Target, a predicted PIN-domain nuclease and potential toxin-antitoxin component from Dyadobacter: MKLLFDENISYRIVKKLKSSFPDSIHVSHTPLQYASRDRYIWEYAKNKGYIIVTFDEDFKDLADLLSFPPKVILLKTGNCSTNAVARLLLNTLTEITTFNNSGVYGLMEIS

Starting antibody Fv (heavy chain H:, light chain L:, each numbered sequentially; unprefixed residues are the target's): VH: EVQLLESGGGLVQPGGSLRLSCAASGLDFSKYTMTWVRQAPGKGLEWVSGITSKTRKTYYADSVKGRFTISRDNSKNTLYLQMNSLRAEDTAVYYCAKAQPGTLFLEYWGQGTLVTVSS VL: DIQMTQSPSSLSASVGDRVTITCRSSQGIFDNLAWYQQKPEKAPQSLIYAASNLHSGVPSRFSGSGSGTDFTLTISNLQPEDFATYYCQQIFIVPSTFGGGTKVEIK

All structures and effects below come from a model's assessment of the predicted interface, not from measurement.

## Mutant 1

Problem: What does H:L104D do in CDR-H3?

Solution: It is predicted to bind far worse than the starting design, our reference. The leucine rests against L65, and with aspartate the model finds no reliable complex. A charge probably suits this hydrophobic contact poorly.

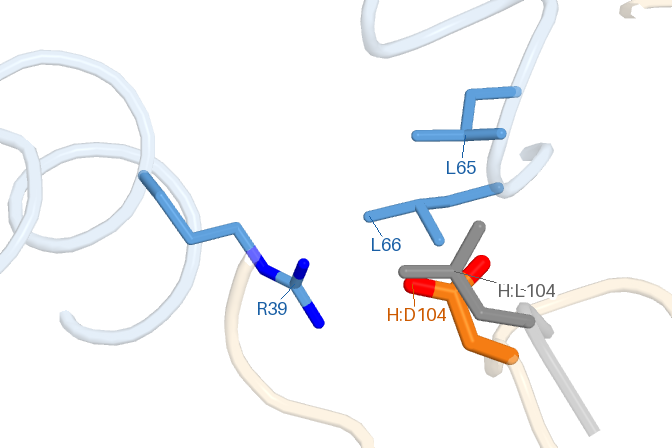
H:L104D near R39, L65 and L66, with the old side chain gray, the new one orange and target residues blue. The close-ups each come from a single predicted structure, whose polar contacts are dashed; the text counts only contacts that most of the models share.

## Mutant 2

Problem: How does H:K54R/H:G102R/L:F92W fare?

Solution: It is computed to be strongly unfavorable. In the reference, H:K54 meets D64, H:G102 skims the L65–S67 stretch, and L:F92 lies against R39 and Y40. The mutant has no dependable placement; crowding is plausible, but no single swap can be blamed.

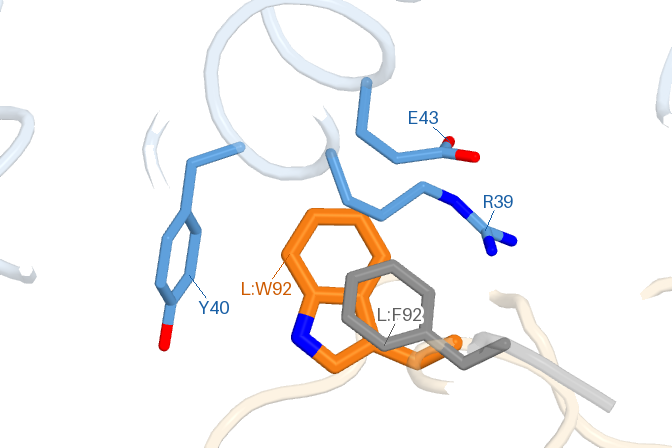
L:F92W beside R39, Y40 and E43.

## Mutant 3

Problem: What comes of adding a hydroxyl in CDR-L3 with L:F92Y?

Solution: This is expected to hurt. Tyrosine keeps the R39 contacts but leaves Y40, which also loses its hydrogen bonds to L:Q27 and L:G28. New contacts elsewhere with L66 and E43 apparently cannot compensate.

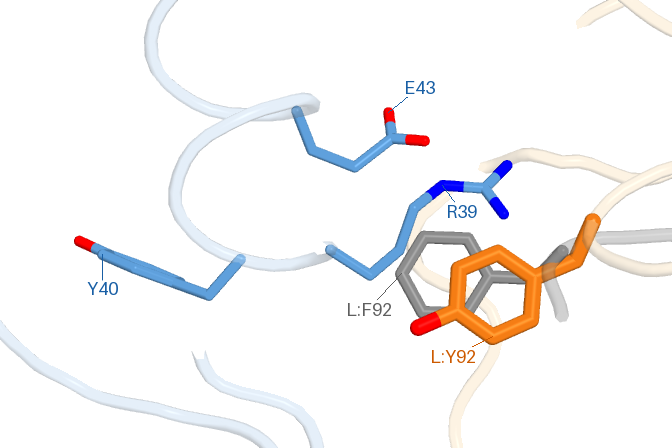
L:F92Y with R39, Y40 and E43.

## Mutant 4

Problem: What happens with L:Q27W/L:F30Q in CDR-L1?

Solution: The pair is predicted to weaken binding greatly. It replaces a glutamine hydrogen-bonded to Y40 and a ring covering Y40 and E43. No convincing complex emerges, and either loss could matter.

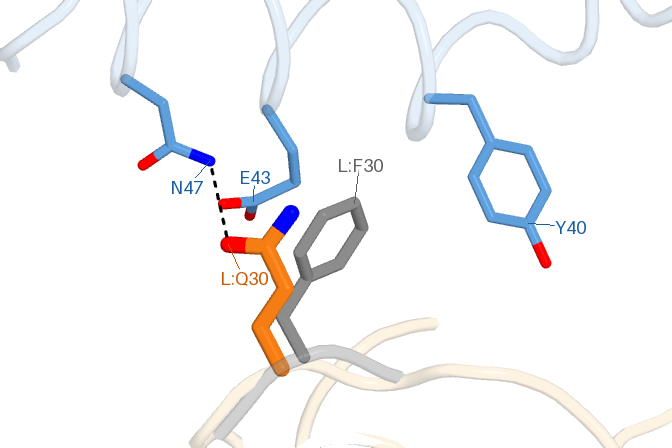
L:F30Q near Y40, E43 and N47.

## Mutant 5

Problem: What is the effect of L:N32Y in CDR-L1?

Solution: It is predicted to strengthen binding and becomes the reference. Asparagine only grazes R39 and E43, whereas tyrosine lies against E43 and hydrogen-bonds to it and K46. The longer reach probably explains the gain, perhaps aided by acidic L:D31 no longer sitting close to E43.

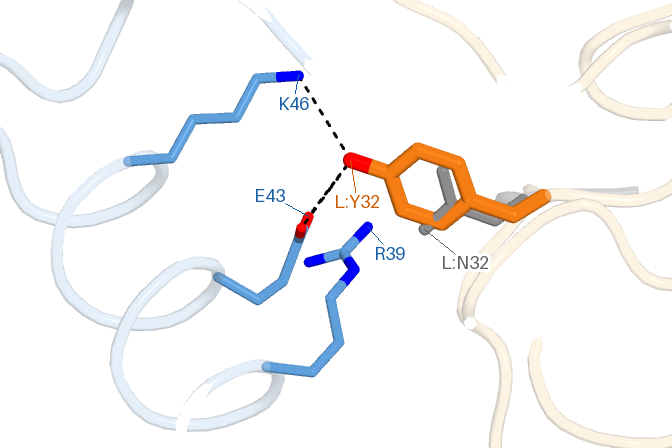
L:N32Y with R39, E43 and K46.

## Mutant 6

Problem: How does H:K54A in CDR-H2 compare?

Solution: It is predicted to bind much worse. Alanine keeps the backbone hydrogen bond to D64 but loses the lysine's packing there, and neighboring H:S53 loses its own backbone bond. Side-chain bulk may help seat this loop.

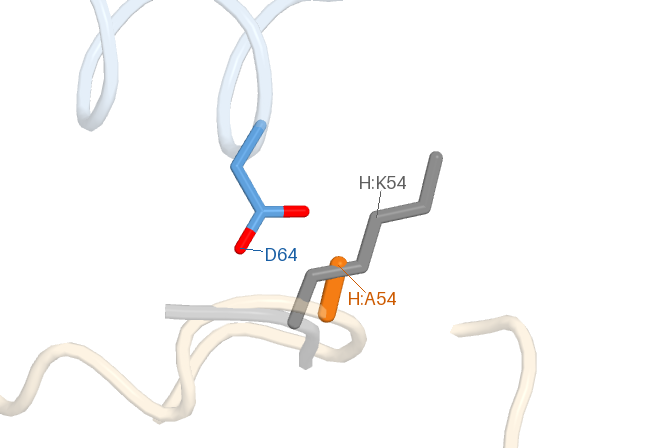
H:K54A beside D64.

## Mutant 7

Problem: What does H:T33R/H:T103S bring?

Solution: The combination is expected to hurt badly. Arginine in CDR-H1 retains the L65 contact and adds a hydrogen bond to its backbone, while H:S103, like the threonine, only brushes L65. H:K57 gains a salt bridge with D61, but H:S53 and H:K54 lose their hydrogen bonds to D64, a likely cost.

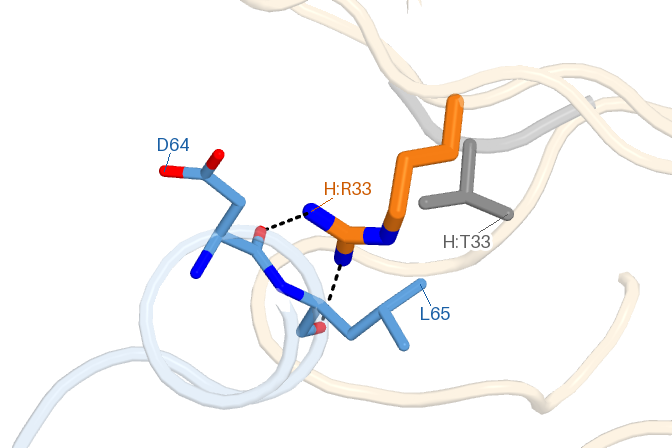
H:T33R near D64 and L65.

## Mutant 8

Problem: How does H:T33S/H:Y59M perform?

Solution: It is computed to be unfavorable. Serine lacks threonine's methyl group and scarcely reaches L65, and methionine loses the tyrosine's light touch on D61 and L65. Thinner cover over L65 may be responsible, through either swap.

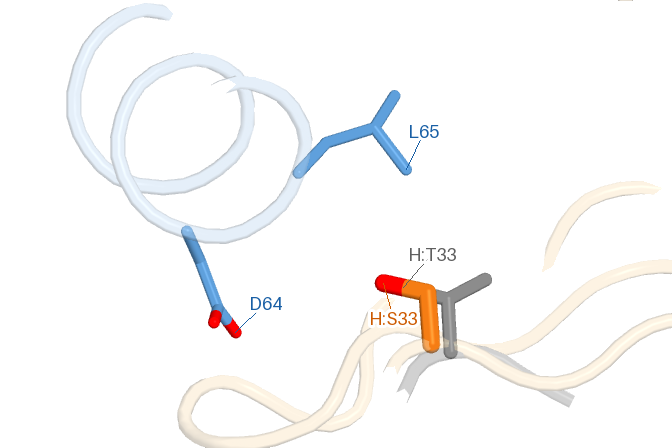
H:T33S near D64 and L65.

## Mutant 9

Problem: What follows from H:T52N/H:K54D/H:G102A?

Solution: Binding is predicted to weaken sharply, and the model cannot place the antibody reliably. H:T52 and H:K54 both hydrogen-bond to D64 in the reference. Aspartate might repel D64, though changing the threonine or enlarging the glycine near L65–S67 could also contribute.

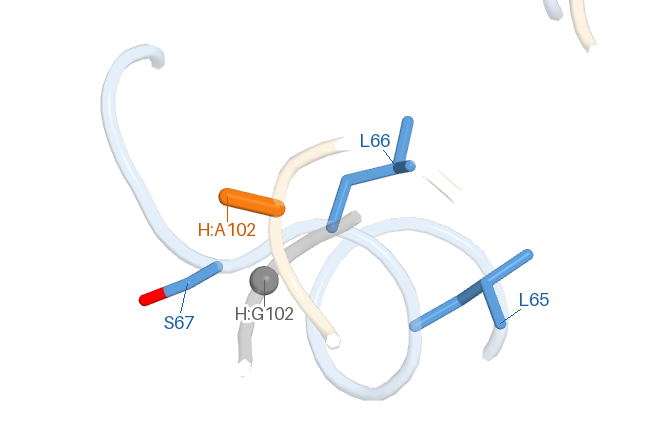
H:G102A beside L65, L66 and S67.

## Mutant 10

Problem: What about H:S53N/H:K57N/H:T103K?

Solution: This mutant is predicted to bind far worse. It alters a serine bonded to D64, a lysine resting against D61 and a threonine at the edge of L65. Without a trustworthy complex, the cause stays unresolved.

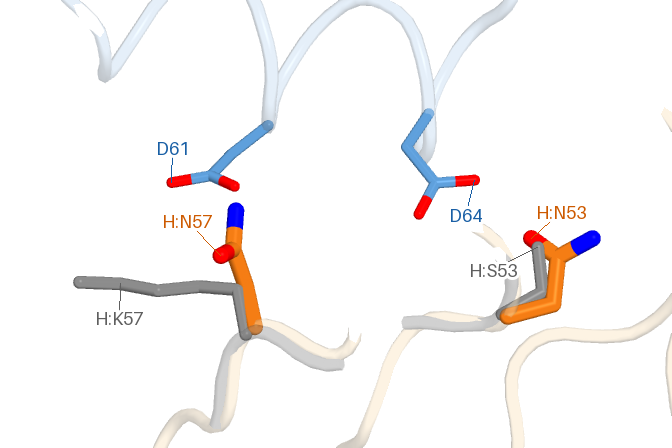
H:K57N and H:S53N near D61 and D64, laid onto the earlier design's pose.

## Mutant 11

Problem: Where does H:S53A/H:T103S lead?

Solution: It is expected to help, and both swaps enter the reference. Alanine gives up the serine's side-chain hydrogen bond to D64 but keeps the backbone one, while H:S103 gains a backbone-to-backbone bond with L65. Smaller side chains may let the loops settle closer. H:T103S made no such bond in mutant 7, so context seems to matter.

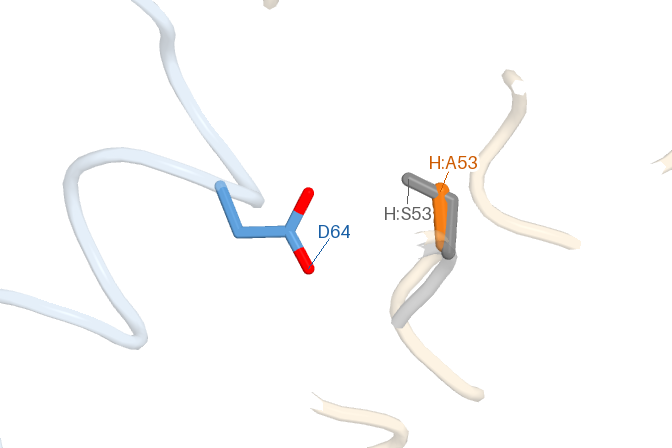
H:S53A beside D64.

## Mutant 12

Problem: How do H:L104D/L:F92Y behave together?

Solution: They are computed to be highly unfavorable, yielding no credible complex. The leucine against L65 and the phenylalanine against R39, Y40 and E43 are both replaced, consistent with each swap's earlier cost alone.

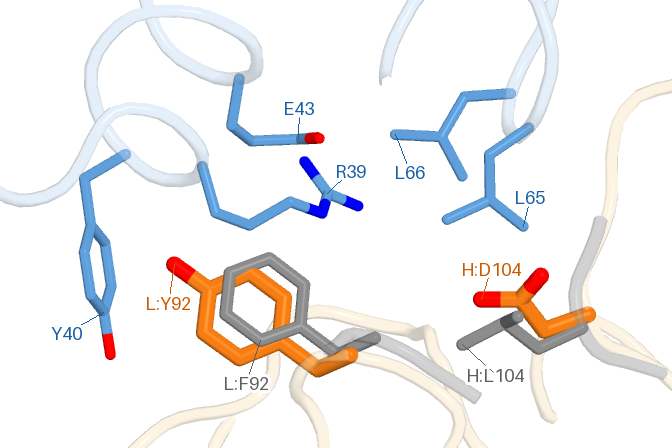
L:F92Y and H:L104D with R39, Y40, E43, L65 and L66, laid onto the earlier design's pose.

## Mutant 13

Problem: What results from H:R56K/H:L104A?

Solution: The pair is expected to hurt severely, and the binding mode becomes uncertain. H:R56 hardly contacts D64 and its swap keeps the charge, so shortening the leucine against L65 is the likelier, though unproven, cause.

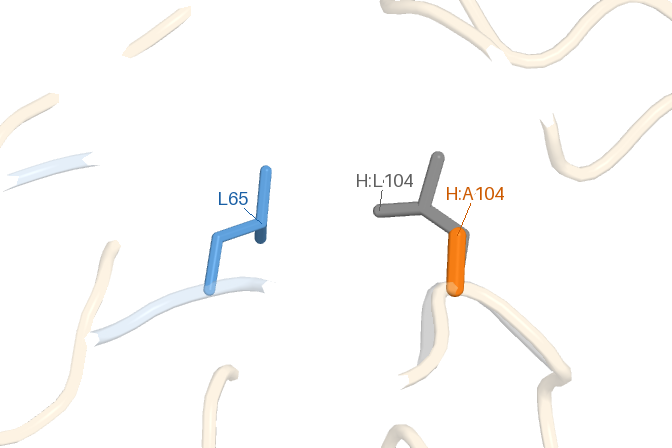
H:L104A near L65, laid onto the earlier design's pose.

## Mutant 14

Problem: What does H:T33Y do alone?

Solution: It is predicted to leave binding about unchanged and is not kept. Tyrosine contacts L65 as threonine did. H:Y59 gains packing with L65 and L:G28 a bond to Y40, but H:L104 slips off L65 and H:T52 loses packing with D64, an apparently even trade.

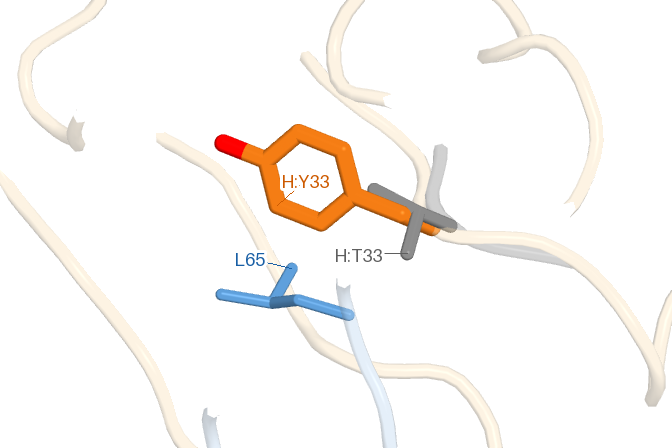
H:T33Y beside L65.

## Mutant 15

Problem: How does H:T55V/H:L104I/L:Y32D turn out?

Solution: It is predicted to bind much worse. Valine, lacking a hydroxyl, loses the side-chain hydrogen bonds to D61 and D64, while isoleucine still meets L65. Aspartate trades the tyrosine's bonds to E43 and K46 for a salt bridge with R39, and sits near the like-charged E43. The antibody also shifts, further obscuring each swap's share.

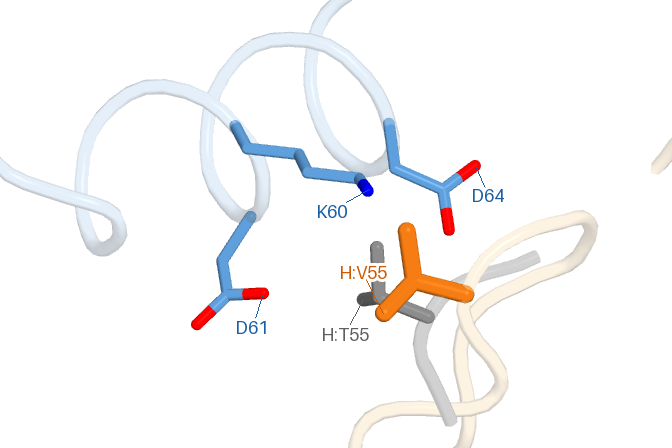
H:T55V with K60, D61 and D64.

## Mutant 16

Problem: What does H:G102K change in CDR-H3?

Solution: It is computed to be very unfavorable. Where glycine only skims the target, lysine forms a backbone-to-backbone hydrogen bond with L66, but H:S103 loses its bond to L65. The loop may have little room here, though the contacts hardly explain so large a drop.

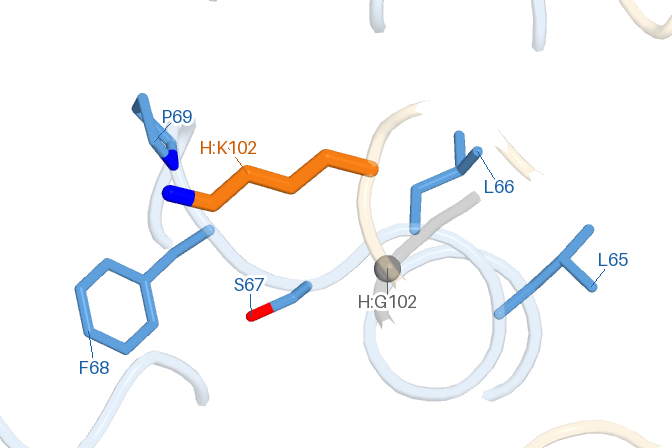
H:G102K near L65, L66, S67, F68 and P69.

## Mutant 17

Problem: What is the effect of L:F92R?

Solution: Predicted binding weakens greatly, with no reliable complex. The ring spanning R39, Y40 and E43 gives way to a flexible positive side chain, which probably fits poorly and may repel R39.

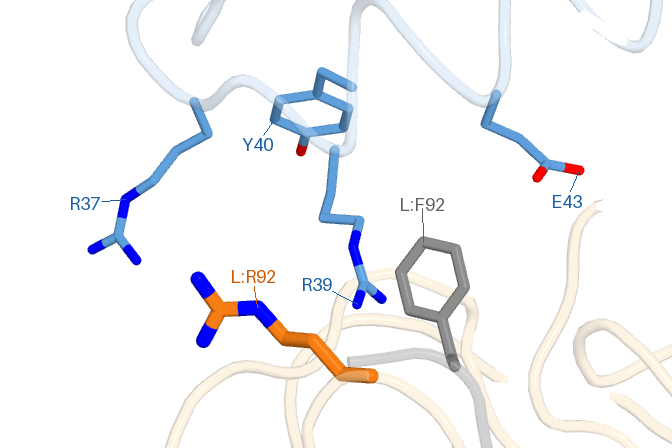
L:F92R with R37, R39, Y40 and E43.

## Mutant 18

Problem: How does H:T33Y/H:K54F/L:I93E fare?

Solution: It is predicted to bind better and becomes the reference. Glutamate keeps the isoleucine's packing with R39 and adds a salt bridge to R37, which also gains a hydrogen bond from L:Q27. Phenylalanine preserves the lysine's D64 contacts, suggesting that bulk matters there more than charge. H:Y33 still meets L65, joined by H:Y59. Since H:T33Y alone was neutral, the gain presumably involves one or both other swaps.

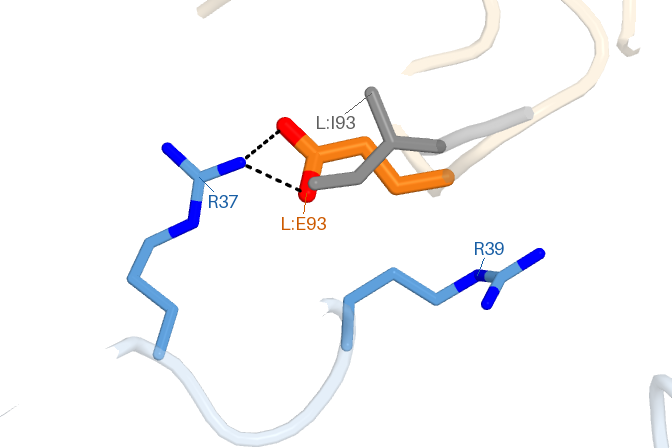
L:I93E with R37 and R39.

## What the target wants

The best design carries H:T33Y/H:S53A/H:K54F/H:T103S/L:N32Y/L:I93E and is predicted to bind far better than the start: VH: EVQLLESGGGLVQPGGSLRLSCAASGLDFSKYYMTWVRQAPGKGLEWVSGITAFTRKTYYADSVKGRFTISRDNSKNTLYLQMNSLRAEDTAVYYCAKAQPGSLFLEYWGQGTLVTVSS VL: DIQMTQSPSSLSASVGDRVTITCRSSQGIFDYLAWYQQKPEKAPQSLIYAASNLHSGVPSRFSGSGSGTDFTLTISNLQPEDFATYYCQQIFEVPSTFGGGTKVEIK

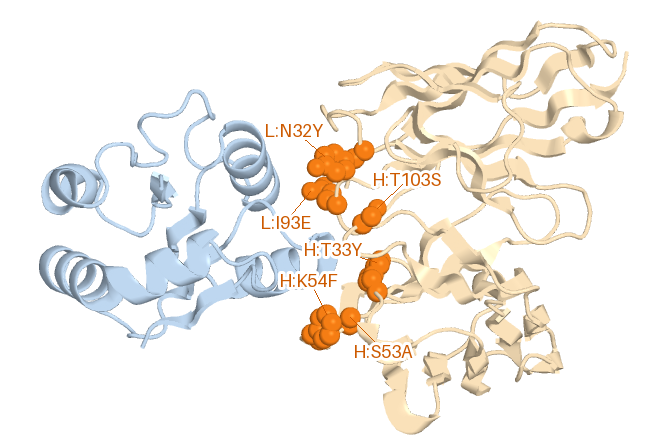
The final complex, with the target pale blue, the binder pale orange and side chains that differ from the start as orange spheres.

The predictions favor a heavy chain that surrounds D61, D64 and L65. The two acids take hydrogen bonds from CDR-H2: H:T55 reaches both, while H:T52 and the backbone at H:53 and H:54 hold D64. H:54 appears to need bulk, such as lysine or phenylalanine. L65 suits uncharged cover from H:L104, H:Y59 and threonine or tyrosine at H:33. Nearby, small residues are favored: glycine at H:102, and alanine at H:53 paired with serine at H:103.

On the light chain, the predictions favor aromatic rings against the R39–K46 helix: phenylalanine at L:30 and L:92, and a tyrosine at L:32 that reaches E43 and K46. L:Q27 and L:G28 hydrogen-bond to Y40, and glutamate at L:93 complements R37, though its benefit was not isolated.

The clearest swaps to avoid are aspartate at H:104, alanine at H:54, lysine at H:102, and tyrosine or arginine at L:92. A new salt bridge or hydrogen bond is not enough when the established contacts with D64, L65 or Y40 are lost.